Designing a minibinder for a DUF7542 family protein

The surface covered by this binder lies mostly near the C-terminal end of its target, a DUF7542 family protein from Halobacteria. It is part helix and part loop, with charged side chains interspersed among nonpolar ones. The binder is a helical protein of 83 residues. All structures and binding outcomes described here come from a predictive model, not from laboratory measurement.

Target sequence: MCPKRRPSRSNRARAPFVVSCPDCERSHAVDRPNEAVAFFRRHERLTGHAVEWERPALDVEGLRAAPTDRSLDAVISWLDEQYDDGVPLGVVTAVRSDQGVSMHETFEAIEARRLSGALYEPRDDHLQPV

Starting binder: VSARSKDLLESLVKALRNMIIKLHREIRRAGGRASRKLKRFFRRVVEFHASVLRLAEKGGKEEEIEEAEREFEEVRREFQKLR

Here is the predicted structure of the unmutated complex.
């Protein structure tokens, strides 16, 4: 199964990913998980509020066969096997949201790992384990 | 810390990131055949990159920035030997 989907011409009918701000009670639908990251950053900058995945239902078949080890390191390693040029940050946050971990907690854990040298960004908003 | 020091640290981060990308690809291409010297150098560059990231975020003292410059020149020379 290819983790990337061919985009349809009508994004309204096919925007399966939804994030929301509980404080503002507003939702934002996106076609790609990294668009959720962009929304999170902009919303947090403007309001100071965190954004959460409301419906992170990923269409990636491989995500349903994730390893039993639920750690961030295990998730990133598992995803790294399925992506060629780094793991999209939005996909990591979506998988972690399904595990009950907030987007904010995931970002903090990722930053700590970048600063310790366990992860790097081969390109913007993509992660690669060392 | 000055604006020049921030610009310097950011350029070091970018240069080190590019080295990591190239070294990591080399190690993955070689698989189990990657030499211990290559793996050890890769780890040194990764650790140095992380330390420069921390300096860039907290704002390092002039002495720390000067040491980072000296270490970068050593790392750059060793990287060139591997090409």
């Amino acid at each position: 199964m290819c983790p990337k989907r061919r985009p349809s011409r009508s994004n309204r009918a096919r925007a399966p990913f939804v994030v929301s701000c509980p404080d503002c009670e507003r939702s934002h639908a996106v076609d790609r998980p990294n668009e959720a990251v962009a929304f999170f950053r902009r919303h947090e900058r403007l309001t100071g509020h965190a954004v959460e995945w409301e419906r992170p239902a990923l269409d990636v078949e491989g995500l349903r066969a994730a390893p039993t080890d639920r750690s961030l390191d295990a998730v990133i390693s598992w995803l790294d096997e399925q992506y060629d040029d780094g793991v999209p940050l939005g996909v990591v946050t979506a998988v972690r949201s399904d595990q009950g971990v907030s987007m904010h907690e995931t970002f903090e854990a990722i930053e700590a790992r970048r600063l310790s040298g366990a992860l790097y960004e081969p390109r913007d908003d993509h992660l690669q384990p060392v | 810390v000055s604006a020049r020091s921030k610009d310097l640290l950011e350029s070091l981060v970018k240069a080190l990131r590019n080295m990591i990308i190239k070294l990591h690809r080399e190690i993955r291409r070689a698989g189990g055949r990657a030499s211990r010297k290559l793996k050890r150098f890769f780890r040194r560059v990764v650790e140095f990159h992380a330390s420069v990231l921390r300096l860039a975020e907290k704002g390092g003292k002039e002495e720390e920035i000067e040491e980072a410059e000296r270490e970068f020149e050593e790392v750059r020379r060793e990287f060139q030997k591997l090409r």

At the start, binder helix 1 rests Ile20 on the target's Tyr120 and Ile21 on its Pro122. The binder's His24 hydrogen-bonds to Tyr120, and its Arg28 forms a salt bridge with the target's Asp80. From helix 2, Phe42 and Val46 meet the target's Val130, while Arg54 reaches its Leu115. Every mutation below is in the binder, and all residues mentioned from number 80 upward belong to the target. Each design is built on, and compared with, the best design so far.

1. What happens when His49, in helix 2, is changed to Glu? Result: the model finds this design far less likely to bind. His49 has no steady contact with the target, yet with Glu there the binder gets no reliable placement. The mutation adds a negative charge, but the contacts do not explain the drop.

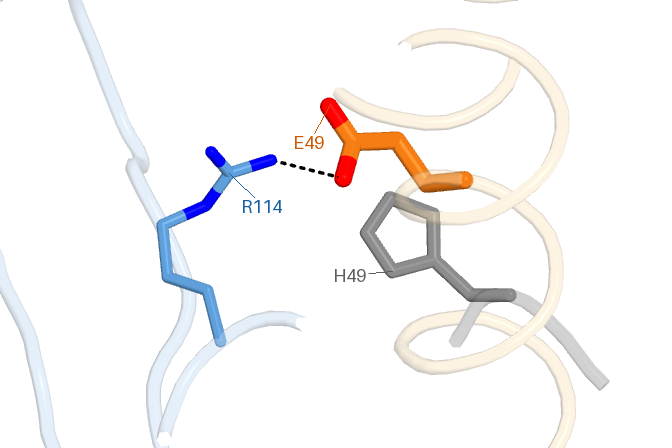
His49 to Glu near the target's Arg114, with the old side chain in gray, the new one in orange and target residues in blue. Only one of the repeated predictions is pictured each time, with dashes for its possible hydrogen bonds; the discussion ignores those that don't recur across predictions.

2. How does the binder respond to Ile21 to Lys and His24 to Lys in helix 1, with Val46 to Ile in helix 2? Result: it is much less likely to bind, by the model, and has no dependable pose. In the starting design, Ile21 sits against the target's Pro122, His24 bonds to Tyr120, and Val46 touches Gly117 and Val130. Flexible, charged lysines may be poor substitutes for a nonpolar side chain and a compact ring, though the three effects cannot be separated.

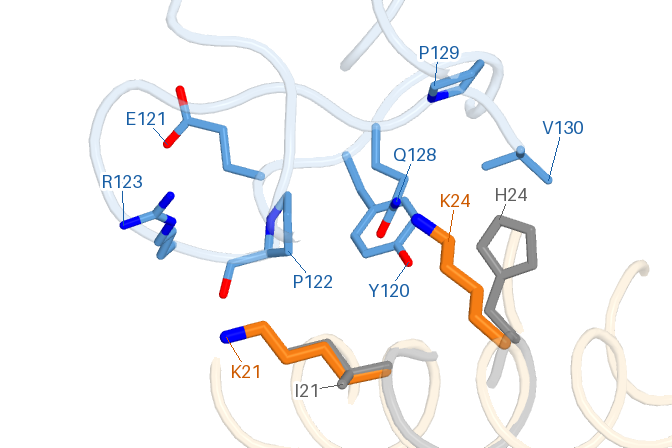
His24 to Lys and Ile21 to Lys, overlaid on the earlier pose near the target's Tyr120, Pro122 and Val130.

3. What comes of Arg17 to Ile in helix 1 and Leu53 to Tyr in helix 2? Result: the predicted chance of binding falls steeply, and the model cannot settle on a complex. Arg17 only grazes the target's Glu121 and Asp124, as Leu53 does Arg114 and Leu115. Removing a positive charge beside acidic residues could matter, as could adding a bulky ring, but such faint contacts leave the cause open.

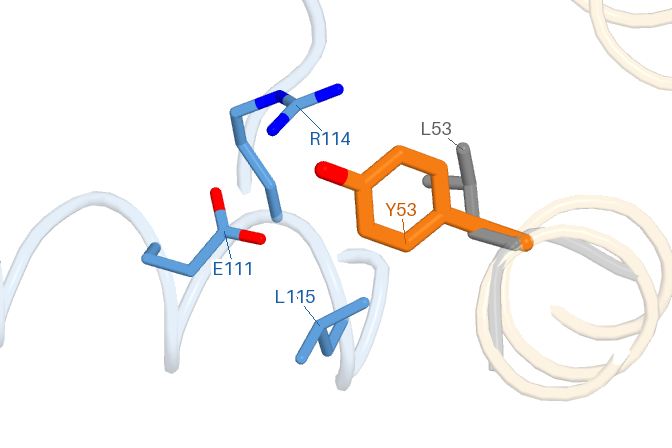
Leu53 to Tyr, overlaid on the earlier pose beside the target's Glu111, Arg114 and Leu115.

4. Where do Val13 to Ile, Ile21 to Lys and His24 to Arg, all in helix 1, take the design? Result: binding becomes far less likely in the model, with no trustworthy pose. Val13 has no regular partner on the target. As in design 2, long positive side chains replace the residues facing Pro122 and Tyr120, which casts suspicion on that pair of changes without singling out either. The starting design remains the best so far.

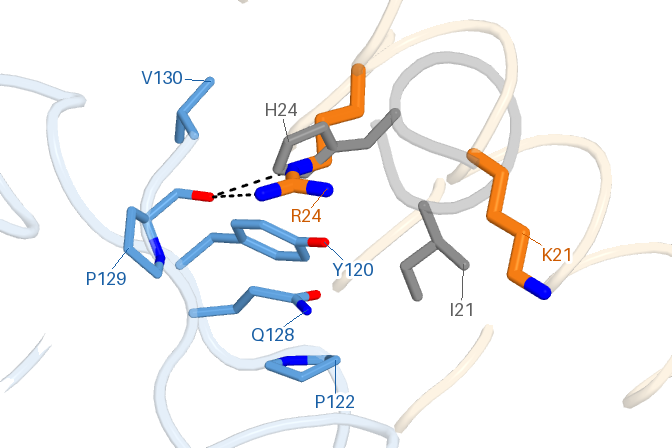
His24 to Arg and Ile21 to Lys, with the target's Tyr120, Pro122 and Val130.

5. What is the effect of Ala15 to Gly in helix 1 and Glu47 to Lys in helix 2? Result: this design is more likely to bind, by the model, and both mutations are carried forward. Neither position touches the target steadily, before or after. Elsewhere, His24 now lies against the target's Tyr120 as well as bonding to it. The effect may be indirect, perhaps through the charge reversal, but the contacts give no clear reason.

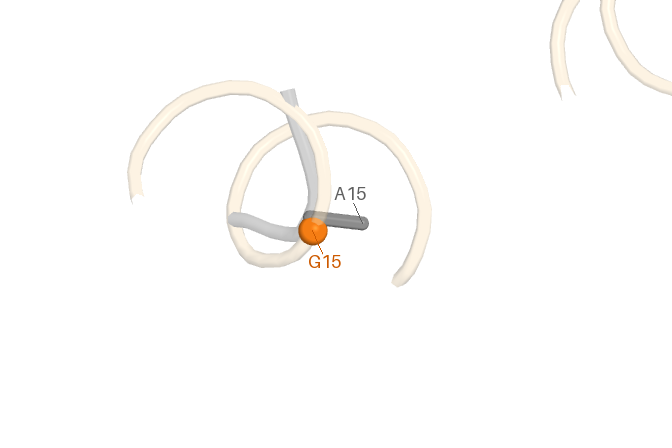
Ala15 to Gly, with no target residue near enough to be drawn.

6. How does the design fare with Ile20 to Leu in helix 1, plus Val46 to Ala and His49 to Glu in helix 2? Result: the model rates binding more likely, making this the best design so far. Leu20 keeps the contact with the target's Tyr120, while the smaller Ala46 retains Gly117 and gives up Val130. Glu49 now touches Glu121 and hydrogen-bonds to its backbone. The binder shifts, so that Arg17 gains a salt bridge to Glu121 and contact with Pro122. Arg54 leaves Leu115, and the binder's Glu57 moves away from the like-charged Glu111. His49 to Glu does badly alone in design 1, so its effect appears to depend on the surrounding residues. All three mutations are kept.

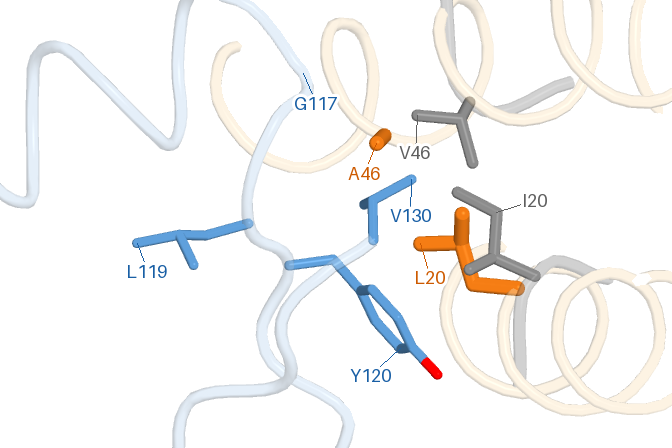
Val46 to Ala and Ile20 to Leu, with the target's Gly117, Tyr120 and Val130.

7. What follows from Arg17 to Gln and His24 to Asn in helix 1, together with Glu49 to Arg in helix 2? Result: the binder is far less likely to bind in the prediction, and its position becomes uncertain. In the best design so far, Arg17 forms salt bridges with the target's Glu121 and Asp124, His24 meets Tyr120 and Gln128, and Glu49 bonds to the Glu121 backbone. Gln lacks the charge, Asn lacks the ring, and Arg reverses the charge at 49. Any of these could contribute.

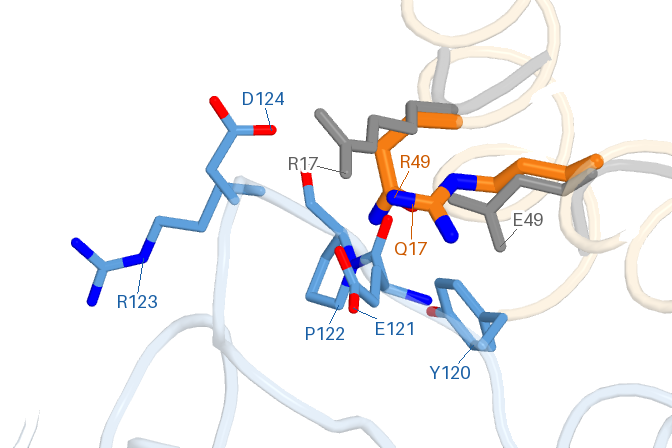
Arg17 to Gln and Glu49 to Arg, overlaid on the earlier pose near the target's Glu121, Pro122 and Asp124.

8. What about His24 to Tyr in helix 1 and Lys47 to Thr in helix 2? Result: by the model, the likelihood of binding drops sharply, and no convincing complex emerges. Tyr is aromatic like His, but it is larger and may not reproduce the hydrogen bond to the target's Tyr120. Lys47 by now rests on the target's Ser116 and Gly117, which the short Thr may be unable to reach.

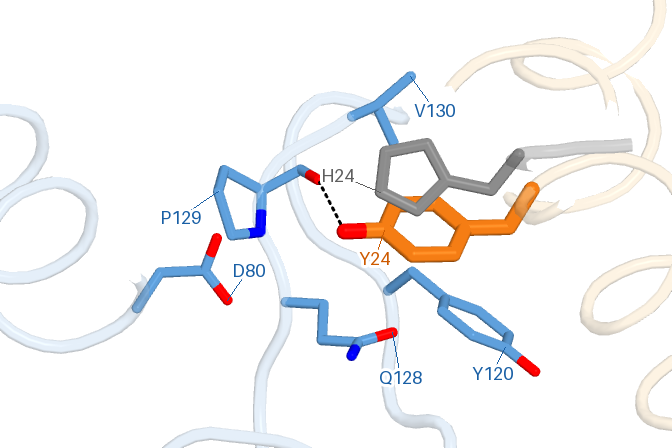
His24 to Tyr among the target's Asp80, Tyr120, Gln128 and Val130.

9. What does Leu53 to Lys, in helix 2, do on its own? Result: the model judges it more likely to bind, and it becomes the best design so far. Leu53 merely leans on the target's Glu121, whereas Lys53 forms a salt bridge with it. His24 also gains hydrogen bonds to Gln128 and the Pro129 backbone, and Phe42 reaches Gly117. Some packing is lost, between Arg17 and Pro122, Ala46 and Gly117, and Lys47 and Ser116. The gain belongs to this one mutation, plausibly because it gives an acidic residue a positive partner.

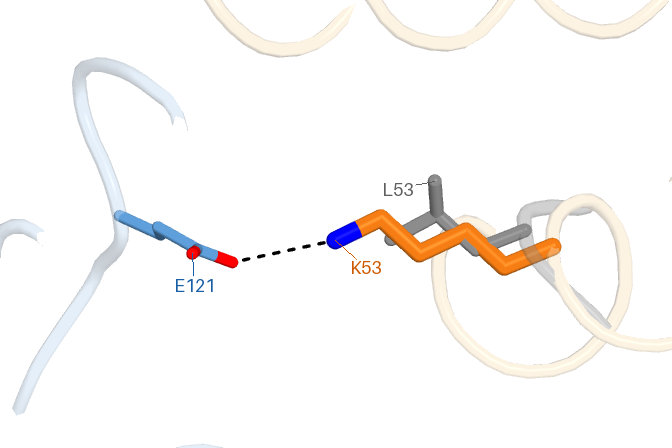
Leu53 to Lys beside the target's Glu121, with the old binder overlaid on the new pose.

10. How do Arg17 to Gln in helix 1 and Lys39 to Val in helix 2 play out? Result: this pair leaves the binder much less likely to bind, by the model. Gln17 hydrogen-bonds to the target's Asp124 and touches Pro122 and Arg123, but it cannot make arginine's salt bridges. Val39 loses the glancing contact of Lys39 with Gly117 and Val130. New salt bridges join Lys14 to Asp124 and Glu49 to Arg114, yet they apparently do not offset the losses, which include the bridge from Arg28 to Asp80.

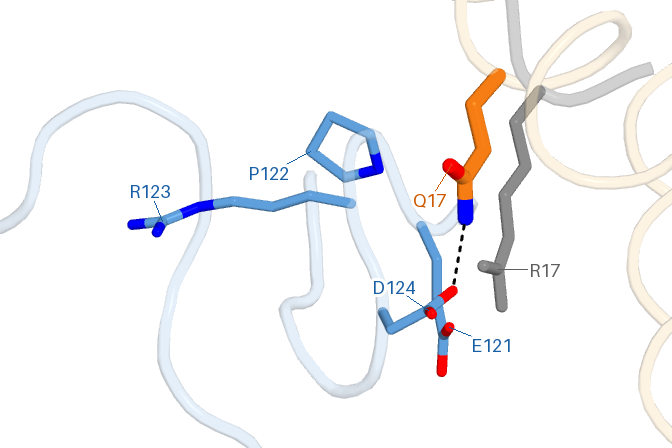
Arg17 to Gln beside the target's Glu121, Pro122, Arg123 and Asp124.

11. What if Val13 becomes Ile, Arg54 becomes Leu and Glu73 becomes Phe, one mutation in each of the three helices? Result: binding is predicted to be less likely. None of the original residues now has a steady target contact, and of the new ones only Leu54 brushes the target, at Glu111. His24 loses its bond to the Pro129 backbone, and Arg43 and Ala46 replace Phe42 against Gly117. The added nonpolar surface finds little to cover, though the contacts do not identify a cause.

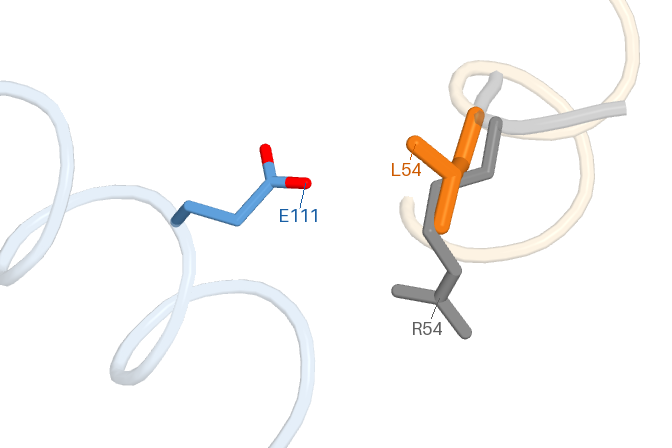
Arg54 to Leu near the target's Glu111, with the old binder overlaid on the new pose.

12. What does the model make of His24 to Leu in helix 1 and Lys39 to Trp in helix 2? Result: it considers binding far less likely and cannot place the binder with confidence. His24 hydrogen-bonds to the target's Tyr120, Gln128 and Pro129 backbone, which a leucine side chain cannot do. That is a plausible cause, although the large Trp, at a position that only skims Gly117 and Val130, may share the blame.

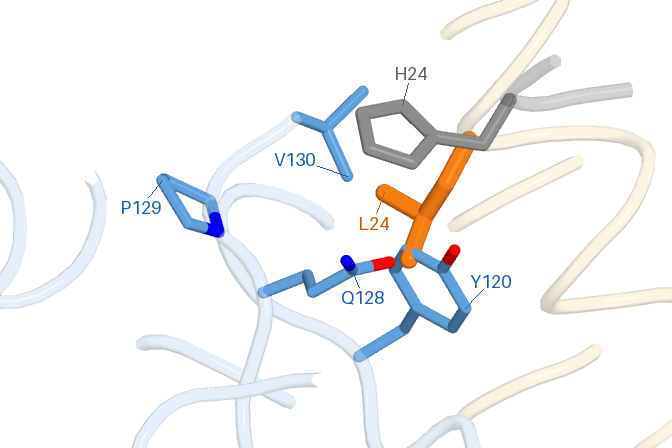
His24 to Leu, overlaid on the earlier pose near the target's Tyr120, Gln128, Pro129 and Val130.

13. How does the interface take Arg28 to Val in helix 1, with Phe42 to Leu and Lys53 to Arg in helix 2? Result: the modelled chance of binding is much lower. Val28 gives up the salt bridge with the target's Asp80. Phe42 spans Gly117, Tyr120 and Val130, but Leu42 reaches only Val130. Arg53 still pairs with Glu121, while also pressing against the positive Arg114. The binder shifts, and His24 loses its bonds to Tyr120 and Pro129. Lost pairing, reduced coverage and repulsion may all play a part.

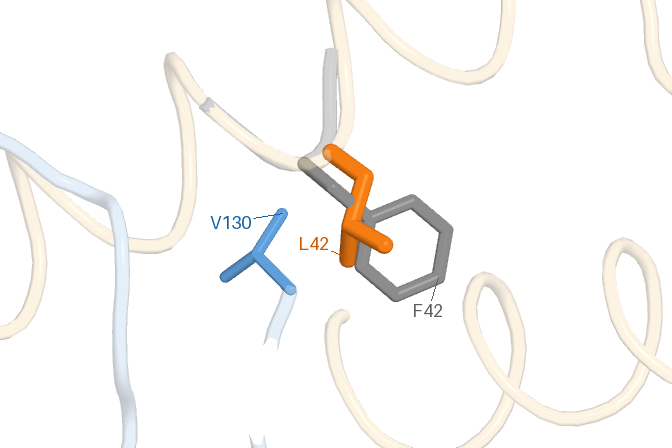
Phe42 to Leu beside the target's Val130, with the old binder overlaid on the new pose.

14. What happens with Arg17 to Leu in helix 1 and Phe42 to Val in helix 2? Result: the design is less likely to bind, according to the model. Leu17 settles on the target's Tyr120 in place of pairing with Glu121 and Asp124, and Val42 touches only Val130. In the shifted pose, Glu49 gains a salt bridge to Arg114, while Ala46 loses its backbone hydrogen bond to that residue. The new contacts seem not to make up for the missing charge and aromatic ring.

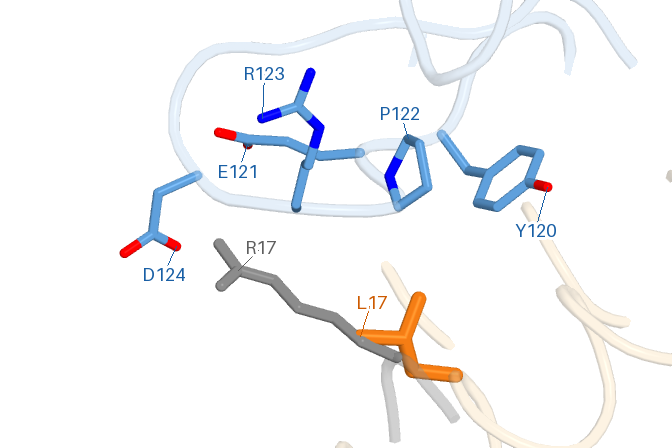
Arg17 to Leu near the target's Tyr120, Glu121 and Asp124.

15. Where does Arg17 to Tyr in helix 1 lead when joined by Phe42 to Met and Ala46 to Tyr in helix 2? Result: the model finds binding far less likely and offers no reliable pose. Tyr17 has no positive charge for the target's Glu121 and Asp124, and Met42 has no ring to lay against Tyr120. Ala46 sits close enough to Arg114 and Leu115 for its backbone to bond to Arg114, so a tyrosine there may crowd the interface.

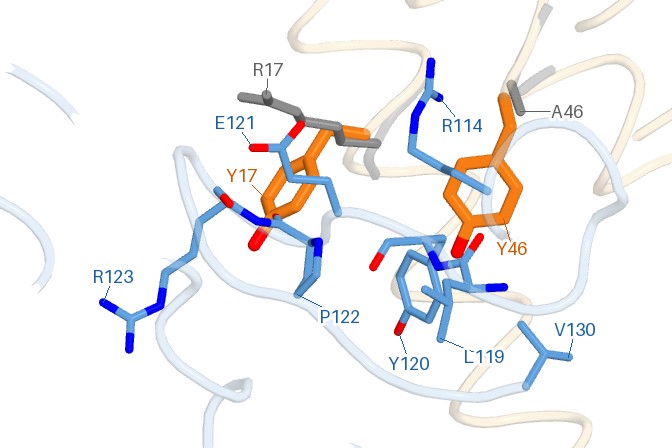
Arg17 to Tyr and Ala46 to Tyr, overlaid on the earlier pose near the target's Arg114, Tyr120 and Glu121.

16. What is the outcome of Arg17 to Ala and His24 to Leu, both in helix 1? Result: predicted binding becomes less likely. Ala17 touches the target's Tyr120 and Leu24 touches Val130, but the polar interactions of both original side chains disappear. The binder moves, bringing Lys14 and Asn18 into hydrogen bonds with the target while Leu20, Ile21 and Arg28 lose their partners. Unlike design 12, this one finds a pose, so Leu24 does not always prevent a modelled complex.

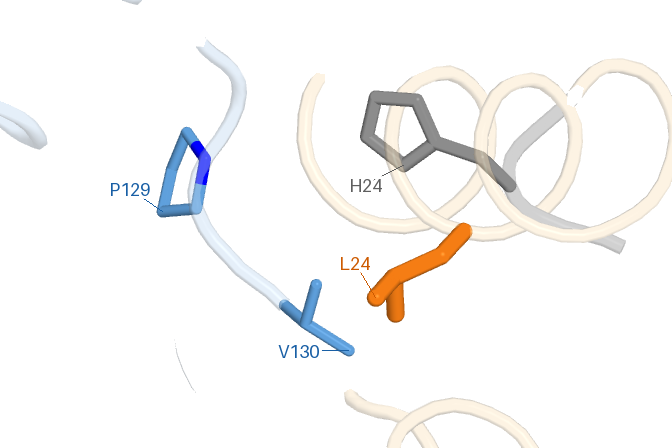
His24 to Leu beside the target's Pro129 and Val130, with the old binder overlaid on the new pose.

17. What does Leu12 to Met do in helix 1? Result: the binder is about as likely to bind as before, by the model. Neither side chain contacts the target steadily, and the two are similar in size and nonpolar character, which fits the lack of change. The mutation is not carried forward.

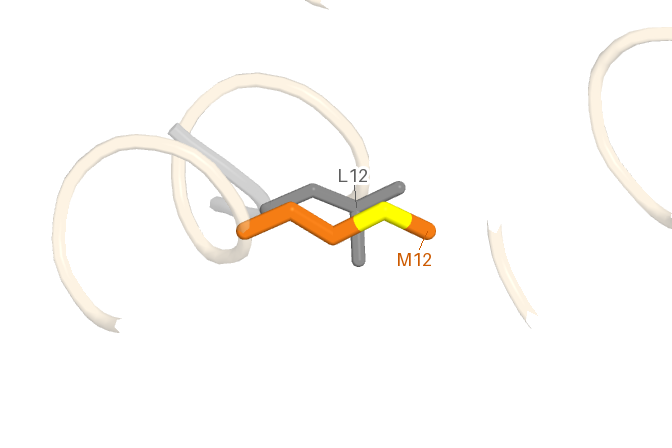
Leu12 to Met, with no target residue close enough to be drawn.

The best design overall is design 9, which carries Ala15 to Gly, Ile20 to Leu, Val46 to Ala, Glu47 to Lys, His49 to Glu and Leu53 to Lys. The model is confident in its interface and rates it far more likely to bind than the starting design.

Final binder: VSARSKDLLESLVKGLRNMLIKLHREIRRAGGRASRKLKRFFRRVAKFEASVKRLAEKGGKEEEIEEAEREFEEVRREFQKLR

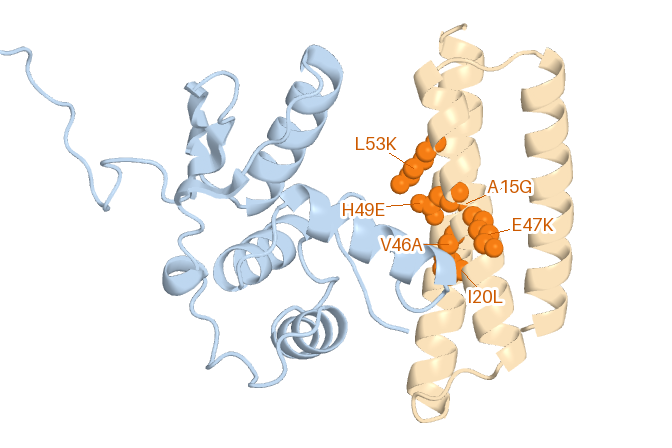
The whole final complex, with the target in pale blue, the binder in pale orange and the side chains that differ from the start as orange spheres.

For this target, the predictions favor positive side chains facing its acidic residues: binder Arg17 at Glu121 and Asp124, Lys53 at Glu121, and Arg28 at Asp80. Between them, they favor His24, whose compact ring both packs and hydrogen-bonds around the target's Tyr120, Gln128 and Pro129. Nonpolar cover comes from Leu20 on Tyr120, Ile21 on Pro122, and the broad ring of Phe42 across Gly117, Tyr120 and Val130. A small residue at 46 suits the close approach to Arg114 and Leu115, with the binder's Arg43 and Lys47 resting on Ser116 and Leu115 nearby. Glu49 is less clearly an asset, since it ends up near the like-charged Glu121.

The predictions argue against replacing His24, removing the charge at 17 or 28, putting Lys at 21, shrinking Phe42 or adding bulk at 46. These cautions all come from designs with several mutations, so they are inferences from patterns, and only Lys53 shows a predicted benefit as a single change.